User: The target is a Tobe domain protein from Microscilla.

Target sequence: MNQLTGNITSINSQAHLSLVQVLVAQHTLQVLLIDTPQTAEYLQTGQNIELLFKETEVLLALAPLSGNISVPNQLPCTVQAIVEDTLLSKVSLDFAGYRITSVVTTPALQQMQLALGQQVVAMVKANEIMLAS

Starting nanobody, numbered sequentially along the chain: QVQLVESGGGLVQAGGSLRLSCAASGFPFSVWRMEWYRQAPGKEREGFAAISSDGHGTRYADSVKGRFTISRDNAKNTVYLQMNSLKPEDTAVYYCNVERIESIDEDVDYWGQGTQVTVSA

Folding the sequences together gives this model.
């Protein structure tokens, strides 16, 4: 489970959904929640919050990312380590002093030809991030 | 093998300053983020400062923000912690840390021996 710490800067709600912007270091992340400020006390602008997301939900691309992609969370990272196993591979990443881990299929990772110290973009969908106080 | 060696701890009066160092070896230091942790008497070890591999990204716990500065010298494989405006509540053993993946199922925290910082009232 990946964990970042940030500050809620914006909340836009409609019905049971909230689109939340969270500042982490100098990057703004989007989080889509089935929750509202009326149903969740922690949903307040200025609230310090933890962002949690699964390692299997982190996509990797080589930097720079130039295509139009509907994933709003695009985190510039440096590759720290690569561990390959038979079916799954684990990539350790440095995002502005945070550790992020990505778990991908081994054939998919091998096709990328990653090296230690390489610049990559880590991507996570807004609905795959959870908030915890 | 990974080795981390902290130094620079000591006894200091409140309001004083100390500079800690962590010499690292046994891994590709220049591509790894590093952290400082501390453990006060009777408390759990807590992380309070982190630095990106290139030294440009830093983060701090609120309890130390504005008083402590993490930095690194990749040519010397060394992480530093400048501690200013020290308070008695900063009294702890200070550790540098790297968390590395060793296998698909195993992440390992590497620690130094720690260096004692004691801040008198």
């Amino acid at each position: 489970m990946n964990q970042l710490t940030g500050n809620i800067t914006s909340i836009n709600s409609q019905a049971h959904l909230s689109l939340v912007q969270v500042l982490v270091a100098q990057h703004t992340l989007q989080v889509l929640l089935i929750d509202t400020p009326q149903t969740a006390e922690y949903l307040q602008t200025g609230q310090n919050i933890e962002l949690l997301f699964k390692e299997t939900e982190v996509l990797l691309a080589l930097a720079p990312l130039s295509g139009n992609i509907s994933v709003p969370n695009q985190l510039p990272c440096t590759v720290q380590a690569i561990v390959e196993d038979t079916l799954l591979s684990k990539v350790s990443l440095d995002f502005a002093g945070y550790r992020i881990t990505s778990v991908v299929t081994t054939p998919a990772l091998q096709q990328m030809q990653l090296a230690l110290g390489q610049q990559v973009v880590a991507m996570v969908k807004a609905n795959e991030i959870m908030l915890a106080s | 093998q990974v080795q981390l060696v902290e130094s620079g701890g000591g006894l200091v009066q409140a309001g004083g300053s100390l500079r800690l160092s962590c010499a690292a070896s046994g891994f590709p230091f220049s591509v790894w983020r590093m952290e400082w942790y501390r453990q006060a008497p009777g408390k759990e070890r807590e992380g309070f400062a982190a630095i990106s591999s290139d030294g440009h990204g830093t983060r701090y716990a609120d309890s130390v923000k504005g008083r402590f500065t993490i930095s690194r010298d990749n040519a010397k494989n060394t992480v530093y912690l400048q501690m200013n405006s020290l308070k008695p509540e900063d009294t702890a053993v200070y550790y540098c840390n790297v968390e590395r993946i060793e296998s698909i199922d195993e992440d390992v925290d590497y620690w130094g021996q720690g260096t004692q910082v004691t801040v008198s009232a």

Advisor: All structures and binding outcomes here are computed predictions, not measurements.

User: Binder S52 in CDR2 rests against target A96, and I104 in CDR3 against target D85, L88, S89 and K90. Does S to R at position 52 with I to Y at position 104 compromise recognition?

Advisor: Yes, predicted recognition is severely compromised. No reliable bound arrangement emerges, so the new contacts are unknown. Arginine may be too bulky beside target A96, but the two replacements cannot be judged separately.

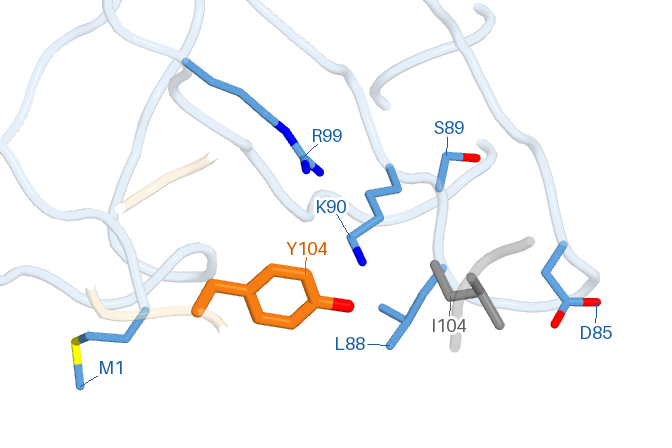
I to Y at position 104, overlaid on the earlier pose, with the old side chain gray, the new one orange and target residues including L88 and K90 blue. Throughout, dashed lines are the polar contacts of just the one model drawn; the description keeps to bonds found in a majority of the models.

User: Binder I101 contacts target A81, V83, K90 and S92, while S103 grazes target V83 and K90. Up, down or flat: binding after I to E at position 101 and S to M at position 103?

Advisor: Sharply down in the prediction, with no trustworthy placement. Adding charge and bulk together may disturb the fit of CDR3. The starting design remains the current lead.

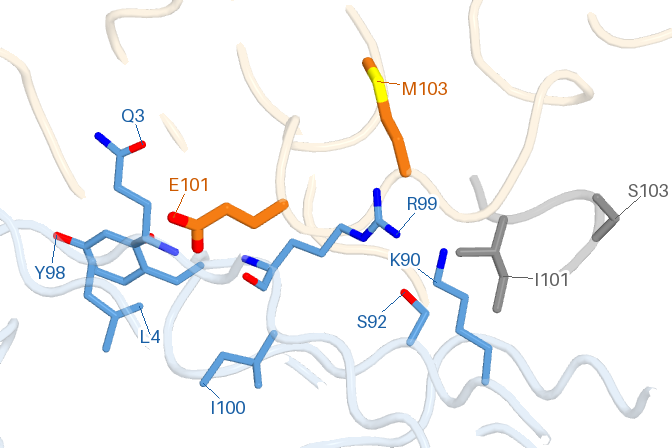
I to E at position 101 and S to M at position 103, overlaid on the earlier pose near target K90, S92 and R99.

User: Binder S53 hydrogen-bonds to target D94 through both backbone and side chain. Could S to H at position 53 weaken the interaction?

Advisor: Unlikely; it is predicted to strengthen it. Histidine keeps both bonds, and also lies against target T78 and hydrogen-bonds to it. Its larger polar ring probably bridges residues that serine cannot span. This becomes the current lead.

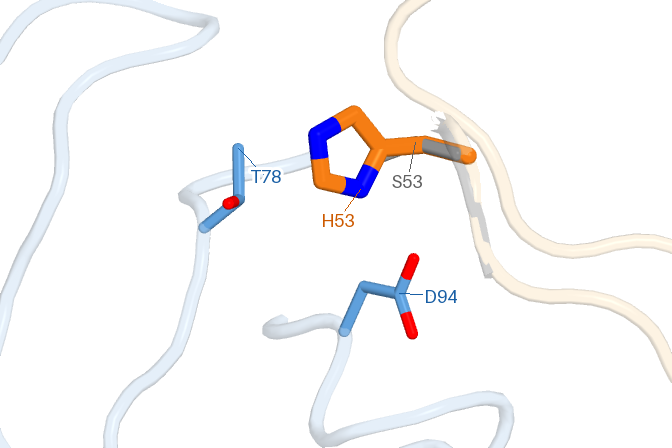
S to H at position 53, with target T78 and D94.

User: Binder A50 only brushes target G97, and I104 lies on target D85, L88, S89 and K90. Tell me whether A to V at position 50 with I to F at position 104 improves affinity.

Advisor: Yes, predicted affinity improves. V50 settles against target G97, whose backbone gains a hydrogen bond from binder R59. F104 keeps isoleucine's neighbours, reaches target V103 and makes a backbone hydrogen bond to target K90. Both larger nonpolar side chains plausibly fill spare room, though neither earns separate credit. Both join H53 in the current lead.

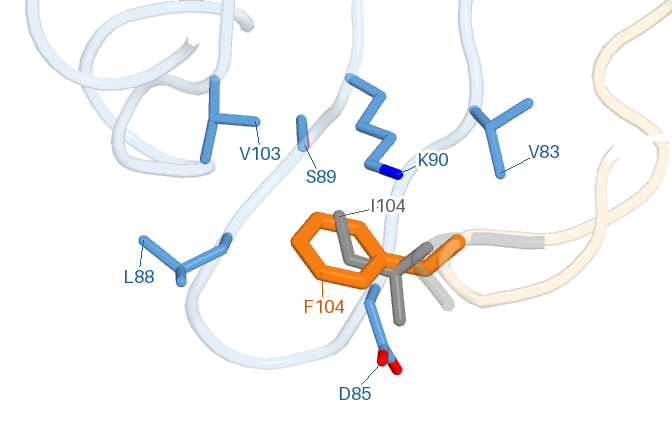
I to F at position 104, with target L88, K90 and V103.

User: Binder S103 scarcely reaches target V83. I'm deciding whether to order S to M at position 103. Does it bind better or worse than the current lead?

Advisor: Worse; predicted binding drops. Methionine meets target L88, S89 and K90, but binder F104 loses the first two. The neighbours seem to compete for one surface, so serine stays.

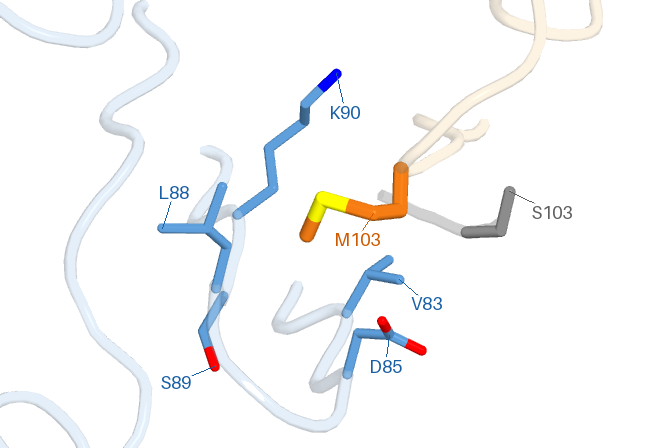
S to M at position 103 near target L88, S89 and K90, with the old binder overlaid on the new pose.

User: Binder V50 touches target G97, and S52 touches target A96. Does V to A at position 50 with S to N at position 52 compromise recognition?

Advisor: Yes, modelled recognition suffers greatly, leaving no dependable complex. Earlier designs dock with alanine at 50, so suspicion falls more on asparagine crowding target A96.

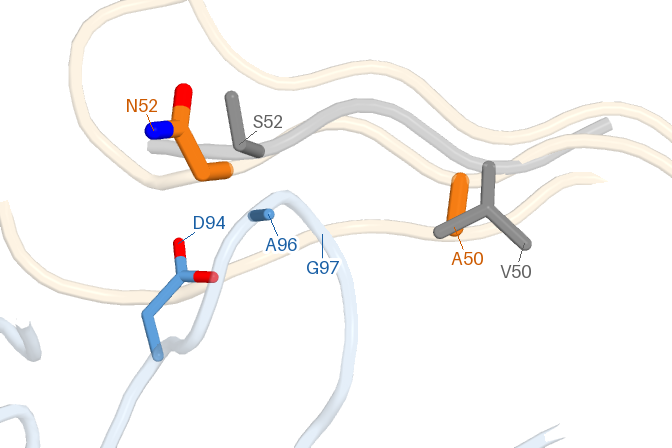
V to A at position 50 and S to N at position 52, with target D94, A96 and G97.

User: Binder S52 adjoins target A96, and F104 covers the target patch of D85, L88, S89, K90 and V103. Up, down or flat after S to E at position 52 and F to V at position 104?

Advisor: Far down, by prediction, with no credible pose to inspect. Glutamate brings bulk and charge near acidic target D94, while valine would cover less of the patch. Either could hurt.

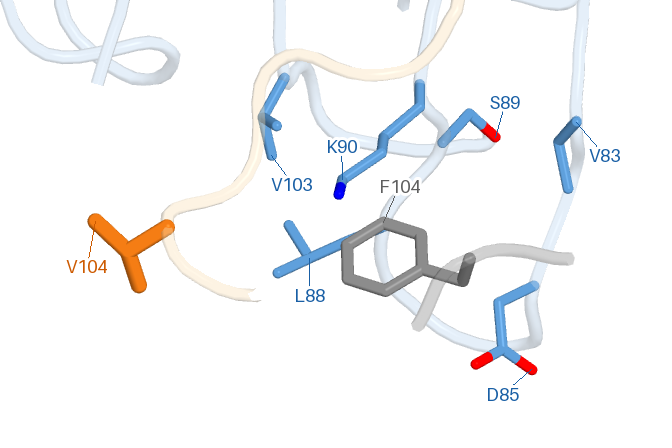
F to V at position 104, overlaid on the earlier pose near target L88, K90 and V103.

User: Binder F104 also holds target K90 by a backbone hydrogen bond. Could F to Y at position 104 alone weaken the interaction?

Advisor: Unlikely; it is expected to stay similar. Tyrosine keeps that bond and the patch contacts except target V103. Its tolerance here points toward arginine at 52 as the first design's problem. The current lead keeps F104.

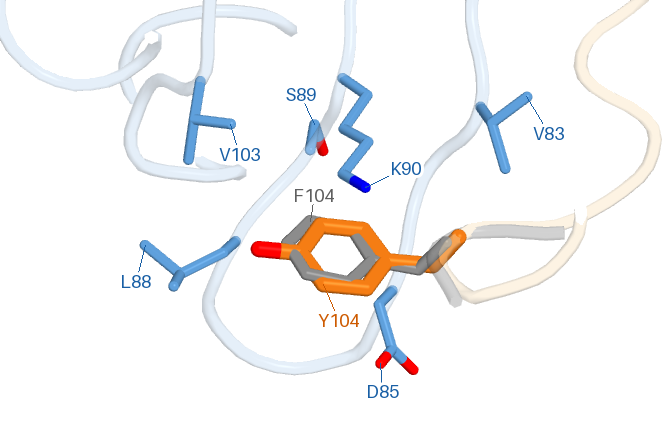
F to Y at position 104, with target D85, K90 and V103.

User: Binder I101 contacts target V83, K90, S92 and R99, and D107 forms a salt bridge with that arginine. Does I to E at position 101 with D to L at position 107 improve affinity?

Advisor: No, computed affinity is steady. E101 takes over the salt bridge and hydrogen-bonds to target S92, while L107 leans on target R99. Relocating the charge apparently offsets the lost packing. Neither replacement is kept.

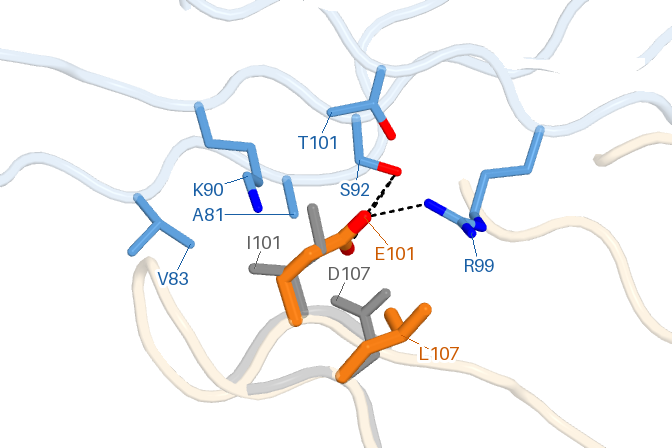
I to E at position 101 and D to L at position 107, with target S92 and R99.

User: Binder P28 in CDR1 skims target L116, and D107 pairs with target R99. I'm considering ordering P to T at position 28 with D to T at position 107. Better or worse?

Advisor: Neither; predicted binding is about the same, and the current lead stands. Each threonine makes only glancing contact with the old partner. The lost salt bridge may be dispensable because binder E99 still pairs with target R99.

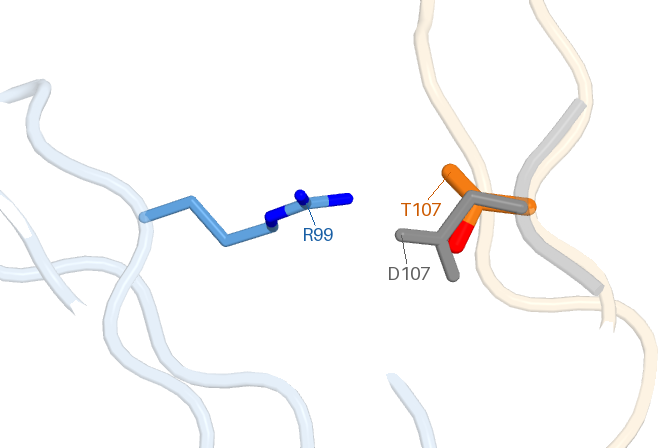
D to T at position 107, with target R99.

User: Binder E99 makes that other salt bridge, and P28 lightly touches target L116. Does P to S at position 28 with E to P at position 99 compromise recognition?

Advisor: Yes, heavily, according to the prediction, which finds no convincing placement. Proline removes the charge and restricts the backbone at the base of CDR3. That is the likelier cause, though serine may contribute.

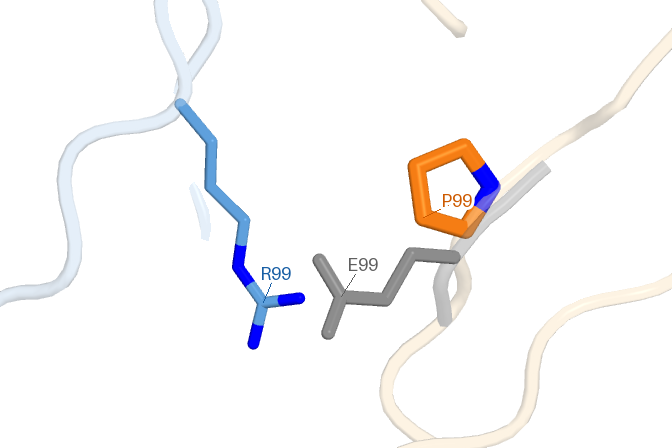
E to P at binder position 99, with target R99.

User: Binder V31 touches target G117 and bonds through its backbone to target Q80, while H53 bridges target T78 and D94. Up, down or flat after V to L at position 31 and H to N at position 53?

Advisor: Predicted binding is steeply down. L31 keeps valine's contacts and adds target L116. N53 loses target T78 and the side-chain bond to target D94, and binder R33 loses its bond to target G97. The thinner hydrogen-bond network may explain the drop, but leucine could also shift the fit.

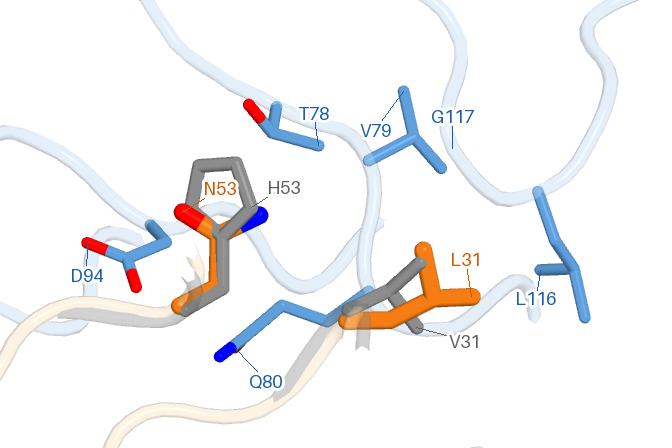
V to L at position 31 and H to N at position 53, with target T78, D94, L116 and G117.

User: Binder H53 engages target T78 and D94, and F104 spans its patch out to target V103. Could H to S at position 53 with F to I at position 104 weaken the interaction?

Advisor: Yes, it is predicted to weaken it. Restoring these starting residues gives up target T78 and V103, along with the bond from binder R59 to target G97. This supports the idea that the rings' extra reach matters.

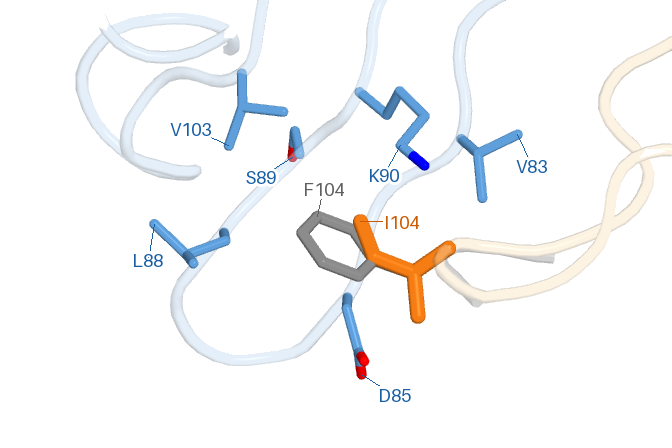
F to I at position 104, with target L88, K90 and V103.

User: Binder P28 hardly meets target L116, and I101 sits against target V83, K90, S92 and R99. Tell me whether P to V at position 28 with I to L at position 101 improves affinity.

Advisor: Yes, modelled affinity improves. V28 has no consistent target contact, and L101 keeps isoleucine's partners except target R99. The contacts do not explain the gain or show which replacement provides it. Both enter the current lead.

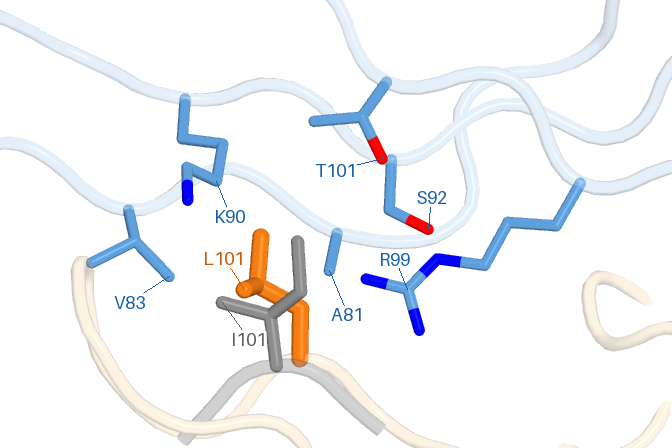
I to L at position 101, with target V83, K90 and S92.

User: Binder V31 rests on target G117. If I order V to S at position 31, should I expect better or worse binding?

Advisor: Worse; computed binding drops. Serine merely brushes target V79, Q80 and G117. Glycine leaves its backbone exposed, and valine's methyl groups probably cover it better than a small polar group. V31 stays.

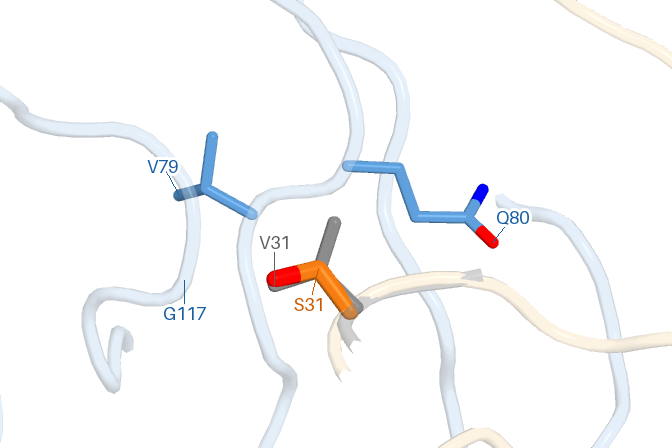
V to S at position 31, with target V79, Q80 and G117.

User: Binder S52 meets target A96, and F104 occupies the patch around target L88 and K90. Does S to T at position 52 with F to W at position 104 compromise recognition?

Advisor: Yes, predicted recognition is far poorer. Both new residues keep the old contacts, and binder H53 loses its packing against target D94, which hardly explains so large a drop. Crowding at either position is possible.

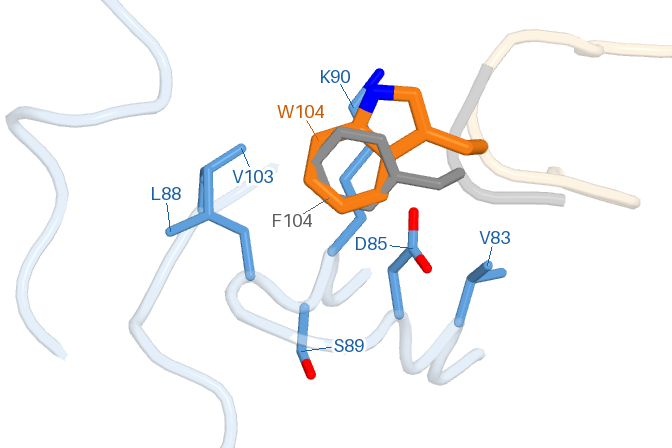
F to W at position 104, with target L88, K90 and V103.

User: Binder V31 contacts target G117, and H53 hydrogen-bonds to target T78 and D94. Up, down or flat after V to S at position 31 and H to Y at position 53?

Advisor: Far down in the prediction, with no reliable complex. The serine alone costs less, so tyrosine appears to add harm, perhaps because it is too long to reproduce histidine's bonds.

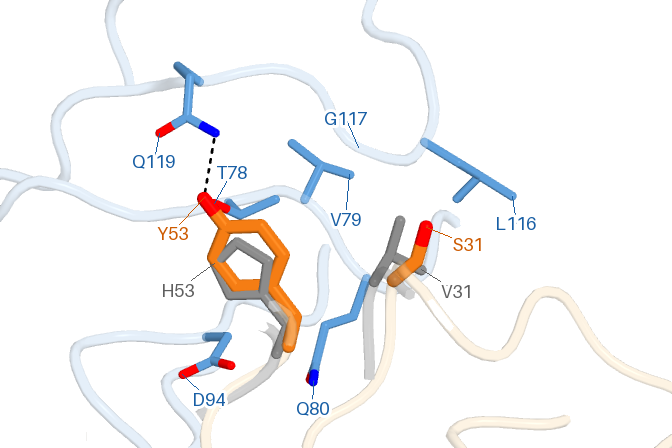
V to S at position 31 and H to Y at position 53, with target T78, D94 and G117.

User: Which design is best overall?

Advisor: The one carrying V28, V50, H53, L101 and F104. It is predicted to bind far better than the start, with a confidently modelled interface.

Its sequence: QVQLVESGGGLVQAGGSLRLSCAASGFVFSVWRMEWYRQAPGKEREGFAVISHDGHGTRYADSVKGRFTISRDNAKNTVYLQMNSLKPEDTAVYYCNVERLESFDEDVDYWGQGTQVTVSA

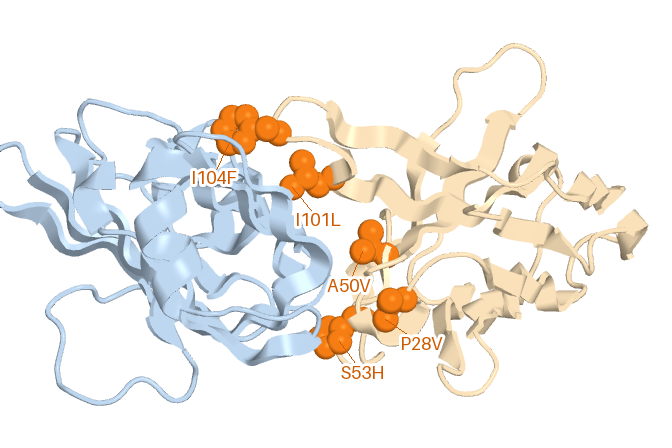
The final complex, with the target pale blue, the binder pale orange and side chains that differ from the start as orange spheres.

User: What does this target want from a binder?

Advisor: In CDR2, the predictions favor histidine at 53 to bridge target T78 and D94, the only gain traced to a single replacement. They favor valine at 50 against target G97 and a small serine at 52 against target A96. Every design enlarging 52 fares far worse, although each carries a second replacement.

In CDR3, they favor phenylalanine or tyrosine at 104 over target D85, L88, S89 and K90, and leucine at 101 against target V83, K90 and S92. Target R99 appears to need an acidic partner, which binder E99 supplies, while D107 is more negotiable. In CDR1, valine at 31 suits target G117. Binder W32, R33 and R59 also make contacts but are untested.

The predictions argue against serine at 31, tyrosine at 53 and methionine at 103. From paired replacements only, they also caution against asparagine at 53, proline at 99, and valine or tryptophan at 104.